Minibinder design against a Fur family peroxide stress regulator

An exposed beta-strand edge poses two chemical problems at once: its backbone needs hydrogen-bond partners, and the mixture of greasy and charged side chains around it needs compatible neighbors. The site on this target, a Fur family peroxide stress response transcriptional regulator from Anaeroplasma, was such an edge beside a long loop. All structures and outcomes here were computed, not measured.

Target sequence: MQRRNTLQRLRVKEAIDVLGHPTSDELILYMNKTHPDVSLATIYRNLSILLEDGAVIKLKLGNSNIYEAVKEKHYHFVCRECKNIIDIPLDKMNEIMIPKEIMDNQIVDHDFVFFGYCKNCKKNIIWKEDEKNEEVCM

Starting binder, 63 residues: MDEKKIVELVKEMFENGKIELESSDGFFEFEANFKFLVDGEYVDVDVDVRKKDDEIYAVIKEN

Folding the sequences together gives this model.
């Protein structure tokens, strides 16, 4: 059986697994380097199938839309300097009690995204903050 | 829905959830999303949570 869509779908899924949290542009750049024979249209078509099948999800993390392979519930940390995205397993967080209802409205899902500076970037930020006299920005 | 109650709930969850912003590796702010089922429709509520000088601020975001 010529698994033309299955092969390309596996390649797109594998690219997402390798990249972790790619944007569309990052996925396309990676696919162009690793599988230059795969067209842009084929990448998007197979990405759409992966989303529809529930193998991949699309997330908004800050101002970026990223893709992620579906796995156990977890949260995200985004570095404001380098834009790296780090998975935070639930067992690394204190237990957060999410109520099942607010004002008789059912909560069916939730997400948390944390922002800060990763270990590699915080030395630059500390140096920069020594110069600042700013208060909280809105 | 009652926006003020949602904001206070979010603040309480982070304060009582023992998330120490100063002990986190550079964590100073959070975005929270809650998905509600209201009269058969899904509603997303986005909240920005920030900390300054041991005060926690939470603001409902417009999409």

The binder's first strand, E29 to V38, ran alongside target Q106 to F115, while its helix and the following loop covered nonpolar residues between target M93 and M103. Each variant was compared with its parent, the best design at that point, and only improvements were carried forward. Mutations and unlabelled residues belong to the binder.

1. M13E, F28I, N33M and R50M together left predicted binding about the same. Glutamate at 13 gave up methionine's contacts with target I96 and I98, while M33 kept the backbone hydrogen bond to target D111 and added packing against it. The pose shifted, and the losses and gains may have cancelled.

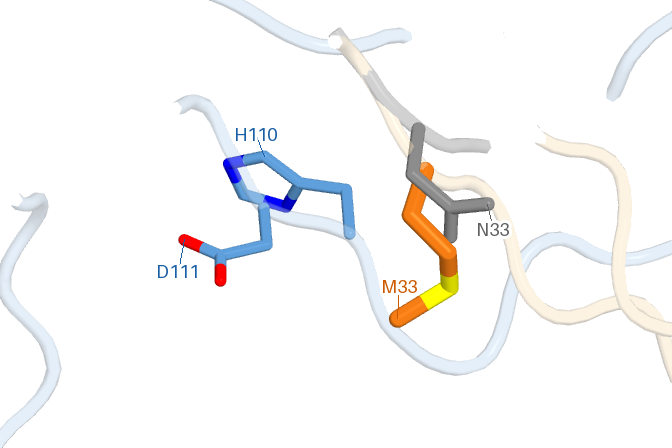
N33M near target H110 and D111, with the old side chain gray, the new one orange and target residues blue. Here and below, any dashes link polar atoms that lie close in one sampled model; a bond that most other predictions lack is treated as absent in the text.

2. N33R with Y42L was predicted to boost binding. Arginine retained the strand pairing, reached the backbone of target K60 with a hydrogen bond and lay against target D111, whose negative charge plausibly suited it. L42 made less contact with target V108 than tyrosine had. Both mutations entered the parent, their contributions unseparated.

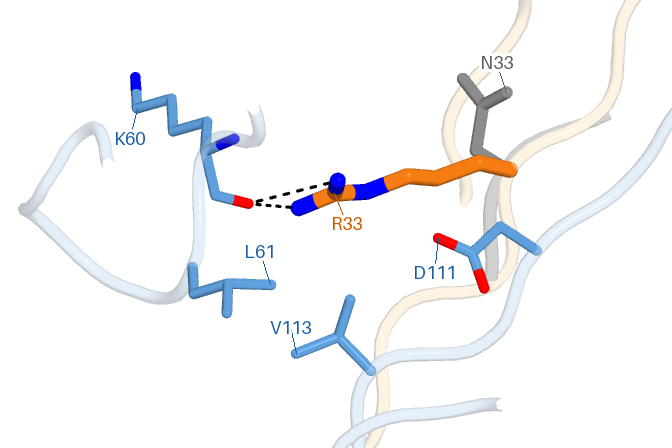
N33R among target K60, L61, D111 and V113.

3. The calculation strongly disfavored K5M, K18N, F30Y and F36S. No reliable pose emerged, so only the old contacts offered clues. F30 had rested on target F112 and F114, and F36 on target I102, N105 and I107. Placing hydroxyl groups in these largely nonpolar patches, and removing the ring at 36, may have been costly.

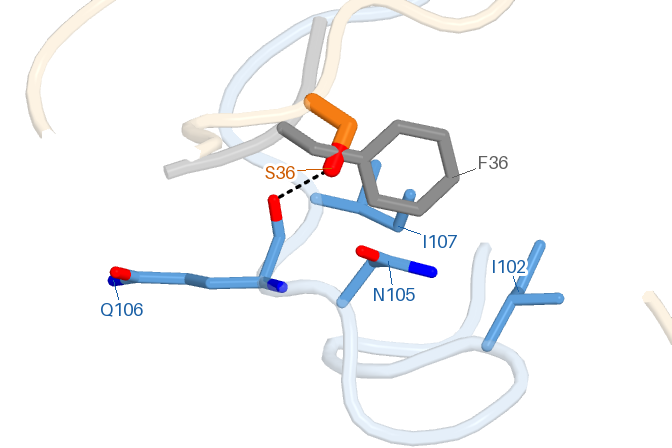
F36S beside target I102, N105, Q106 and I107.

4. E31M plus A32M was computed to be unfavorable. M31 added side-chain contact with target V113, and M32 met target F112 as alanine had. However, R33 no longer packed against target D111, nor F34 against target H110, suggesting that the adjacent methionines disturbed their neighbors.

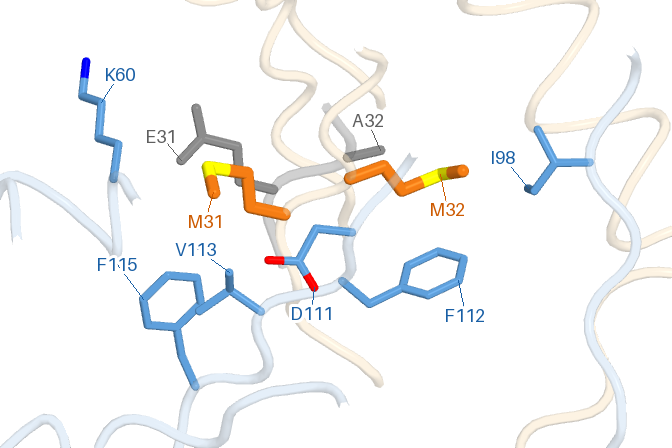
E31M and A32M with target F112, V113 and F115.

5. R33F alone was predicted to diminish binding. Phenylalanine preserved both the backbone pairing and the packing with target D111, but could not donate the hydrogen bond to target K60. Bulk alone apparently did not replace arginine's polar, charged tip.

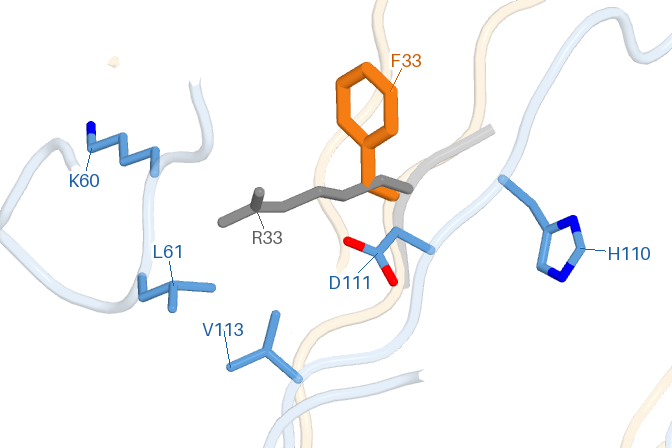
R33F near target K60, H110 and D111.

6. Combining K35R and L37F was disfavored by the calculation. Backbone bonds to target Q106, V108 and D109 survived, but residue 35 stopped packing against target V108. Farther along, R33 lost its bond to target K60 and its packing with target D111, so the cost may have been partly indirect.

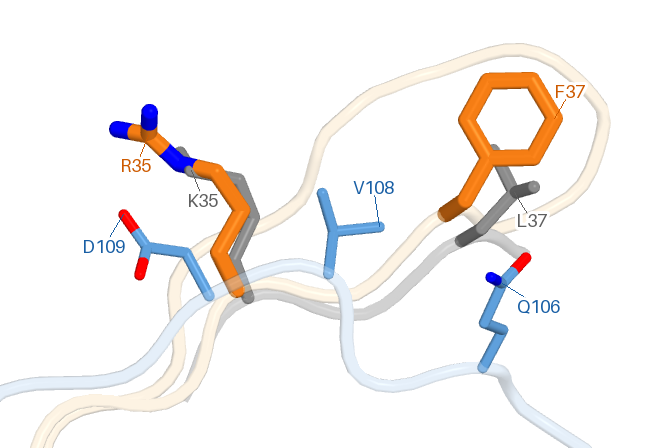
K35R and L37F opposite target Q106, V108 and D109.

7. K18D, F28L, A32M and F36L were computed to be favorable as a set. D18 and E20 formed new backbone hydrogen bonds with target M97 and E95, and M1 and I6 reached target M103, although L9 left target P99. M32 and L36 kept their predecessors' partners, while L28 had no stable contact. Securing the target loop as well as the strand plausibly helped, but no single mutation could be credited. All four were carried forward.

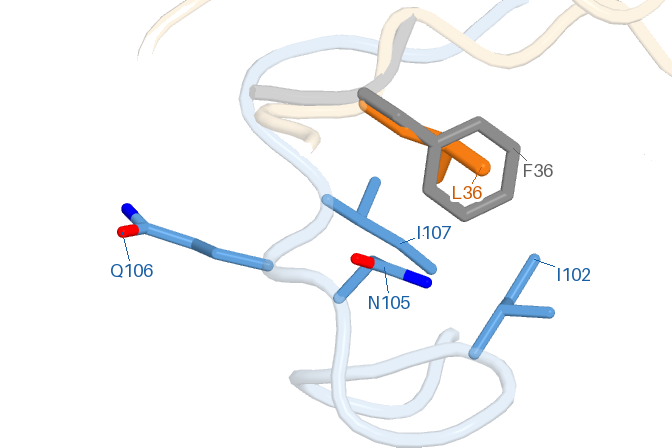
F36L beside target I102, N105 and I107.

8. The variant carrying L9A, I19V, F30W and L37F was predicted to diminish binding. The smaller A9 and V19 only grazed target I102 and F112, respectively, and E20 lost its backbone bond and packing with target E95. W30 and F37 gained no partners. A loosened binder loop was one possible cause.

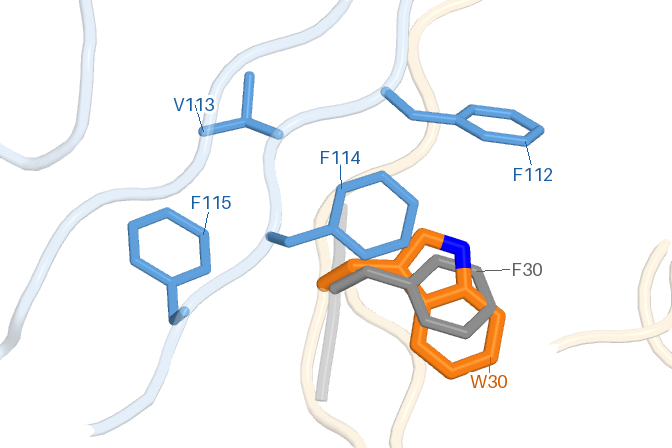
F30W against target F112 and F114.

9. M13I with I19F was computed to be unfavorable. In a shifted pose, residue 13 moved from target P99 to target I96, I98 and F112, while residue 19 exchanged target F112 for target M93. D18 lost its bond to target M97, and K5 and I6 left target M103. The new nonpolar contacts apparently did not repay these losses.

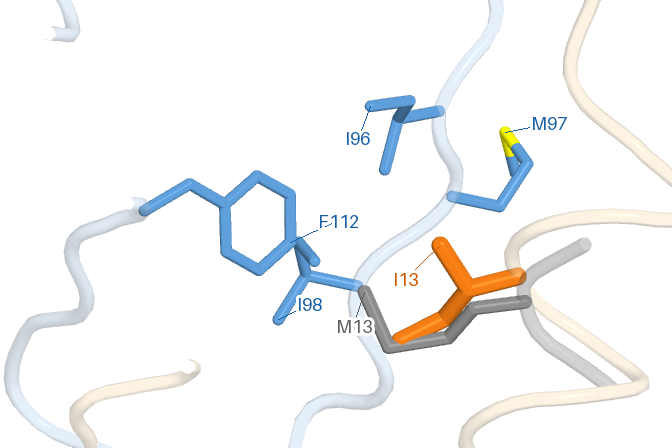
M13I near target I96, I98 and F112, with the old binder laid onto the new pose.

10. The calculation disfavored the single mutation L21P. Leucine had touched target I96 and F114, whereas proline kept only the latter, and neighboring E20 lost its backbone bond to target E95. Proline's short ring and restricted backbone probably fitted this loop pairing poorly.

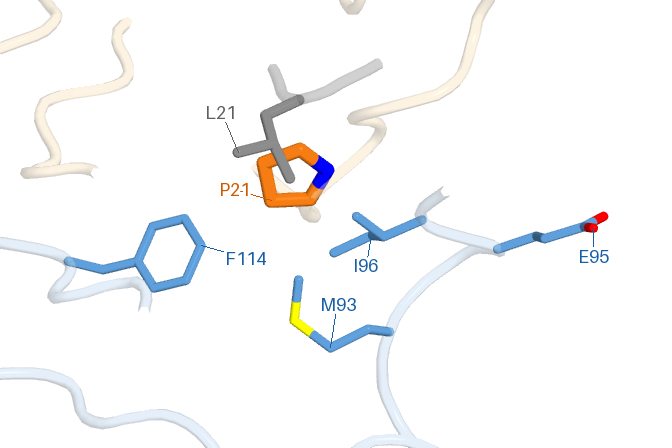
L21P with target E95, I96 and F114.

11. Together, D18V, I19L, E20K and K35F were predicted to diminish binding. Their backbone bonds persisted, and V18 and L19 even added contacts with target P99 and I96, though I6 left target M103 and R33 left target V113. The contacts did not clearly explain the result; removing a positive charge beside target D109 may have contributed.

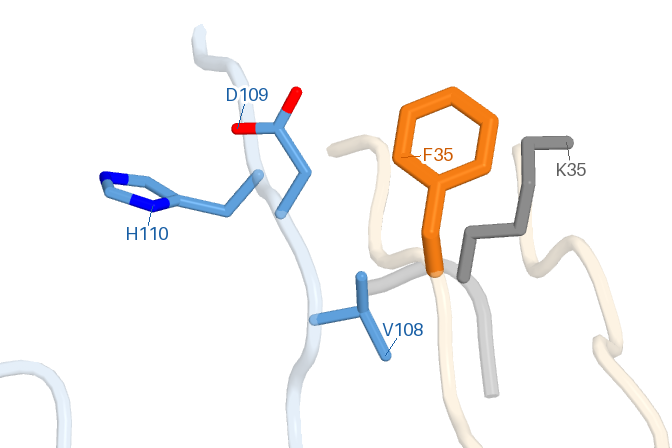
K35F beside target V108, D109 and H110.

12. M1L, F30A, E31M and L36Y were computed to be highly unfavorable. The binder could not be placed with confidence. Alanine removed the ring that had covered target F112 and F114, and tyrosine put a larger, partly polar group where leucine had met target I102 and I107. Either could have hurt, as could the other two mutations.

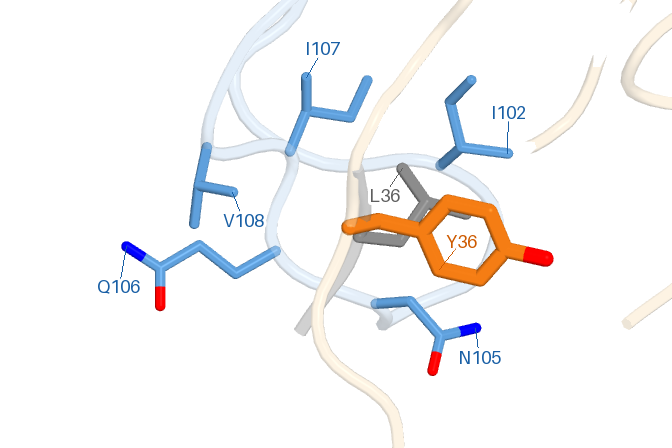
L36Y near target I102, N105 and I107.

13. E29T with R33Y was strongly disfavored by the calculation. T29 kept its backbone bond to target F115 but lost its packing there and the salt bridge to target R80. Y33 hydrogen-bonded to the backbone of target G62 instead of target K60, and the pose moved. A new salt bridge from D46 to target K60 seemingly could not compensate.

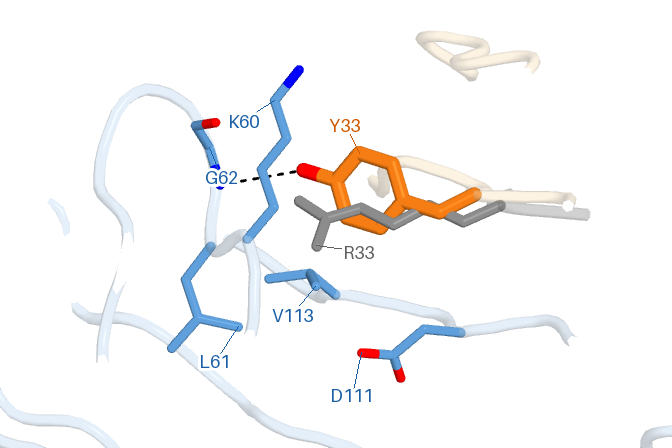
R33Y among target K60, G62, D111 and V113.

14. K35R by itself was computed to be roughly neutral, so the parent kept lysine. Arginine made the same backbone bonds to target V108 and D109 and the same packing with the latter, although L42 slipped off target V108. This cast suspicion on L37F in variant 6, though that parent had differed.

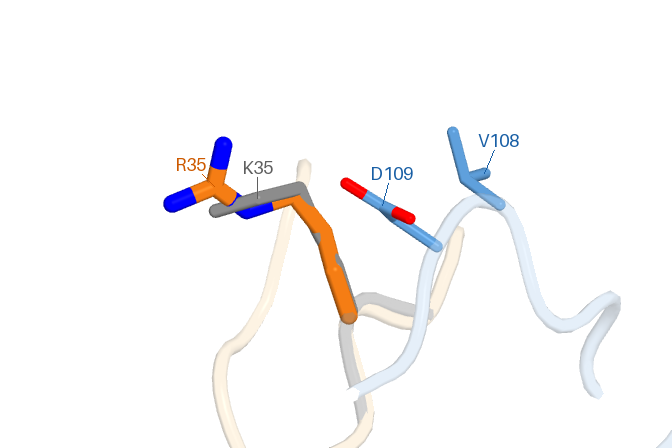
K35R opposite target V108 and D109.

15. L9I, D18E, E29G and E31M were predicted to diminish binding sharply. Glycine abolished the salt bridge to target R80. The binder also repositioned: its helix left target M103, residue 9 moved from target I102 to target M93 and I96, and residue 18 paired with target K119 instead of target M97. A flexible glycine in the strand may have encouraged this, but its effect was not isolated.

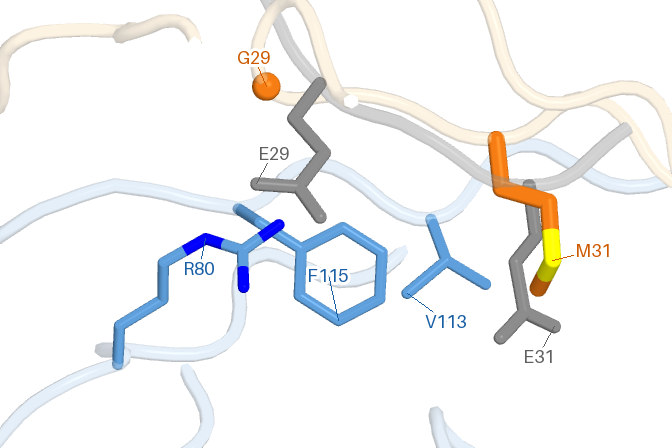
E31M and E29G with target R80, V113 and F115.

16. L9A on its own was favored by the calculation. Alanine only brushed target I102, but M13 now reached that residue and I19 settled against target I98, while I6 left target M103. A smaller side chain probably let its neighbors seat better. The mutation joined the parent, and its benefit suggested that the accompanying mutations had caused the setback in variant 8.

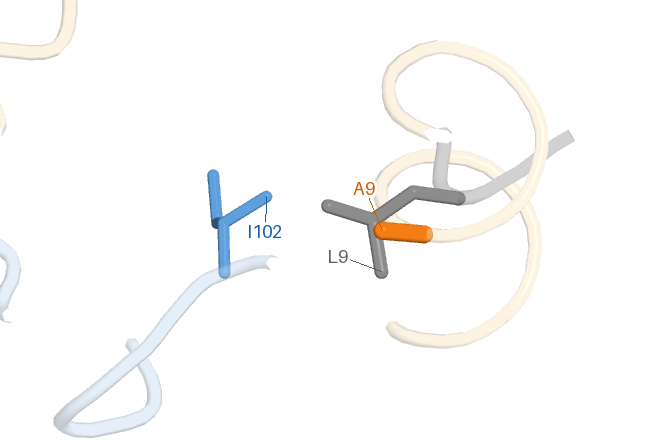
L9A beside target I102.

17. I6Q, A9L, M13Q and V38F were computed to be very unfavorable. Q13 abandoned target P99 and I102 for target M93, and Q6 bonded to the backbone of target M97, which D18 released. In the altered pose, M1 and K5 left target M103, while F38 stayed on target N105. A more polar helix face, with bulk restored at 9, probably suited the greasy target loop poorly.

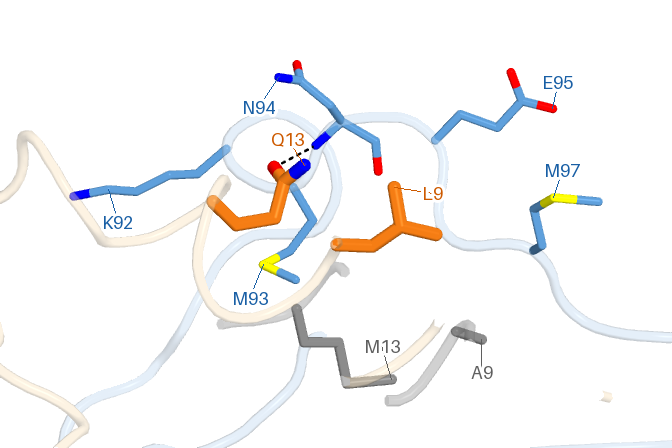
M13Q and A9L near target M93 and M97, with the old binder laid onto the new pose.

18. R33F, made in the current parent, was again predicted to diminish binding. The ring lay against target H110 and D111, but the hydrogen bond to target K60 and contact with target V113 disappeared. The same outcome in two backgrounds supported a specific role for arginine.

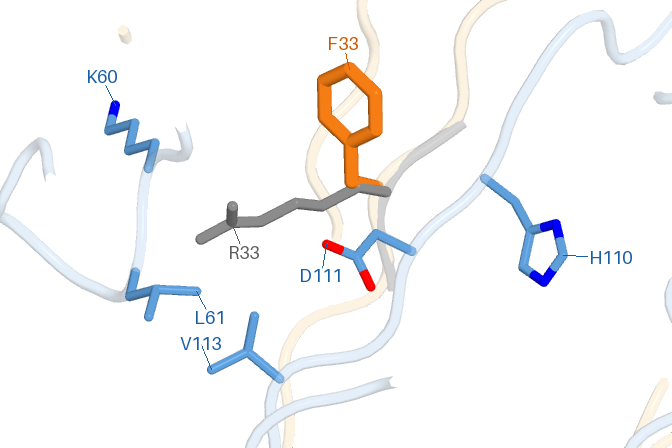
R33F among target K60, H110, D111 and V113.

19. The calculation heavily disfavored K5A, F30A, E31M and R33N. A30 lost target F112, and N33 retained only its backbone bond to target D111. A5 still touched target M103 and M31 gained target G62 and F115, but the pose shifted and D18 released target M97. Shortening two central strand side chains probably outweighed the gains.

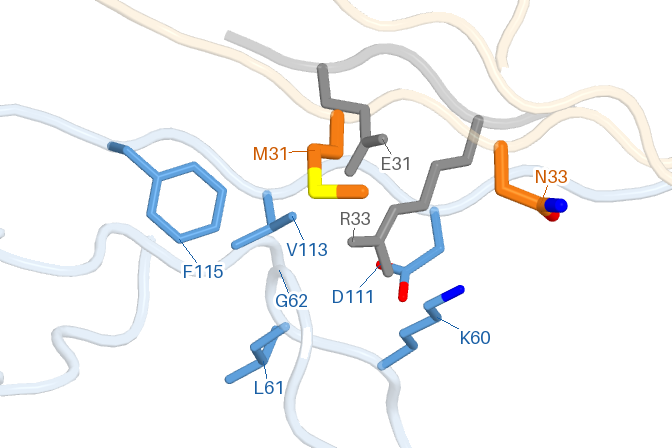
R33N and E31M with target K60, G62, D111 and F115.

The best design was variant 16, which carried L9A, K18D, F28L, A32M, N33R, F36L and Y42L. It was predicted to bind far better than the start, with a confidently modelled interface.

Final sequence: MDEKKIVEAVKEMFENGDIELESSDGFLEFEMRFKLLVDGELVDVDVDVRKKDDEIYAVIKEN

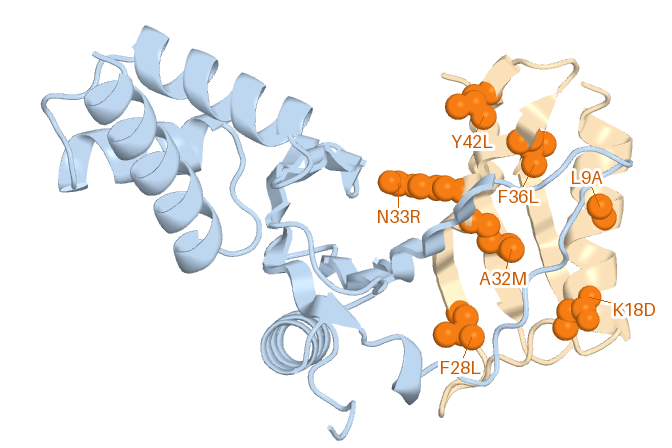
The final complex, with the target pale blue, the binder pale orange and side chains that differ from the start as orange spheres.

The predictions favored a binder that paired its backbone with the target in two places: residues 29 to 37 along the target strand, and residues 18 and 20 against target M97 and E95. Among strand side chains, the clearest preference was for arginine at 33, reaching target K60 and D111. Either lysine or arginine served at 35, beside target D109. Evidence from combined mutations also supported glutamate at 29 for target R80, phenylalanine at 30 for target F112 and F114, and a nonpolar residue at 36 for target I102 and I107.

Against the target loop, the favored arrangement was a small alanine at 9 with nonpolar M13, I19 and L21. The predictions argued directly against proline at 21 and phenylalanine at 33, and less directly against alanine at 30, hydroxyl-bearing residues at 36, methionine at 31 and phenylalanine at 37. Extra nonpolar contacts did not improve predicted binding when they came at the expense of the loop's backbone pairing.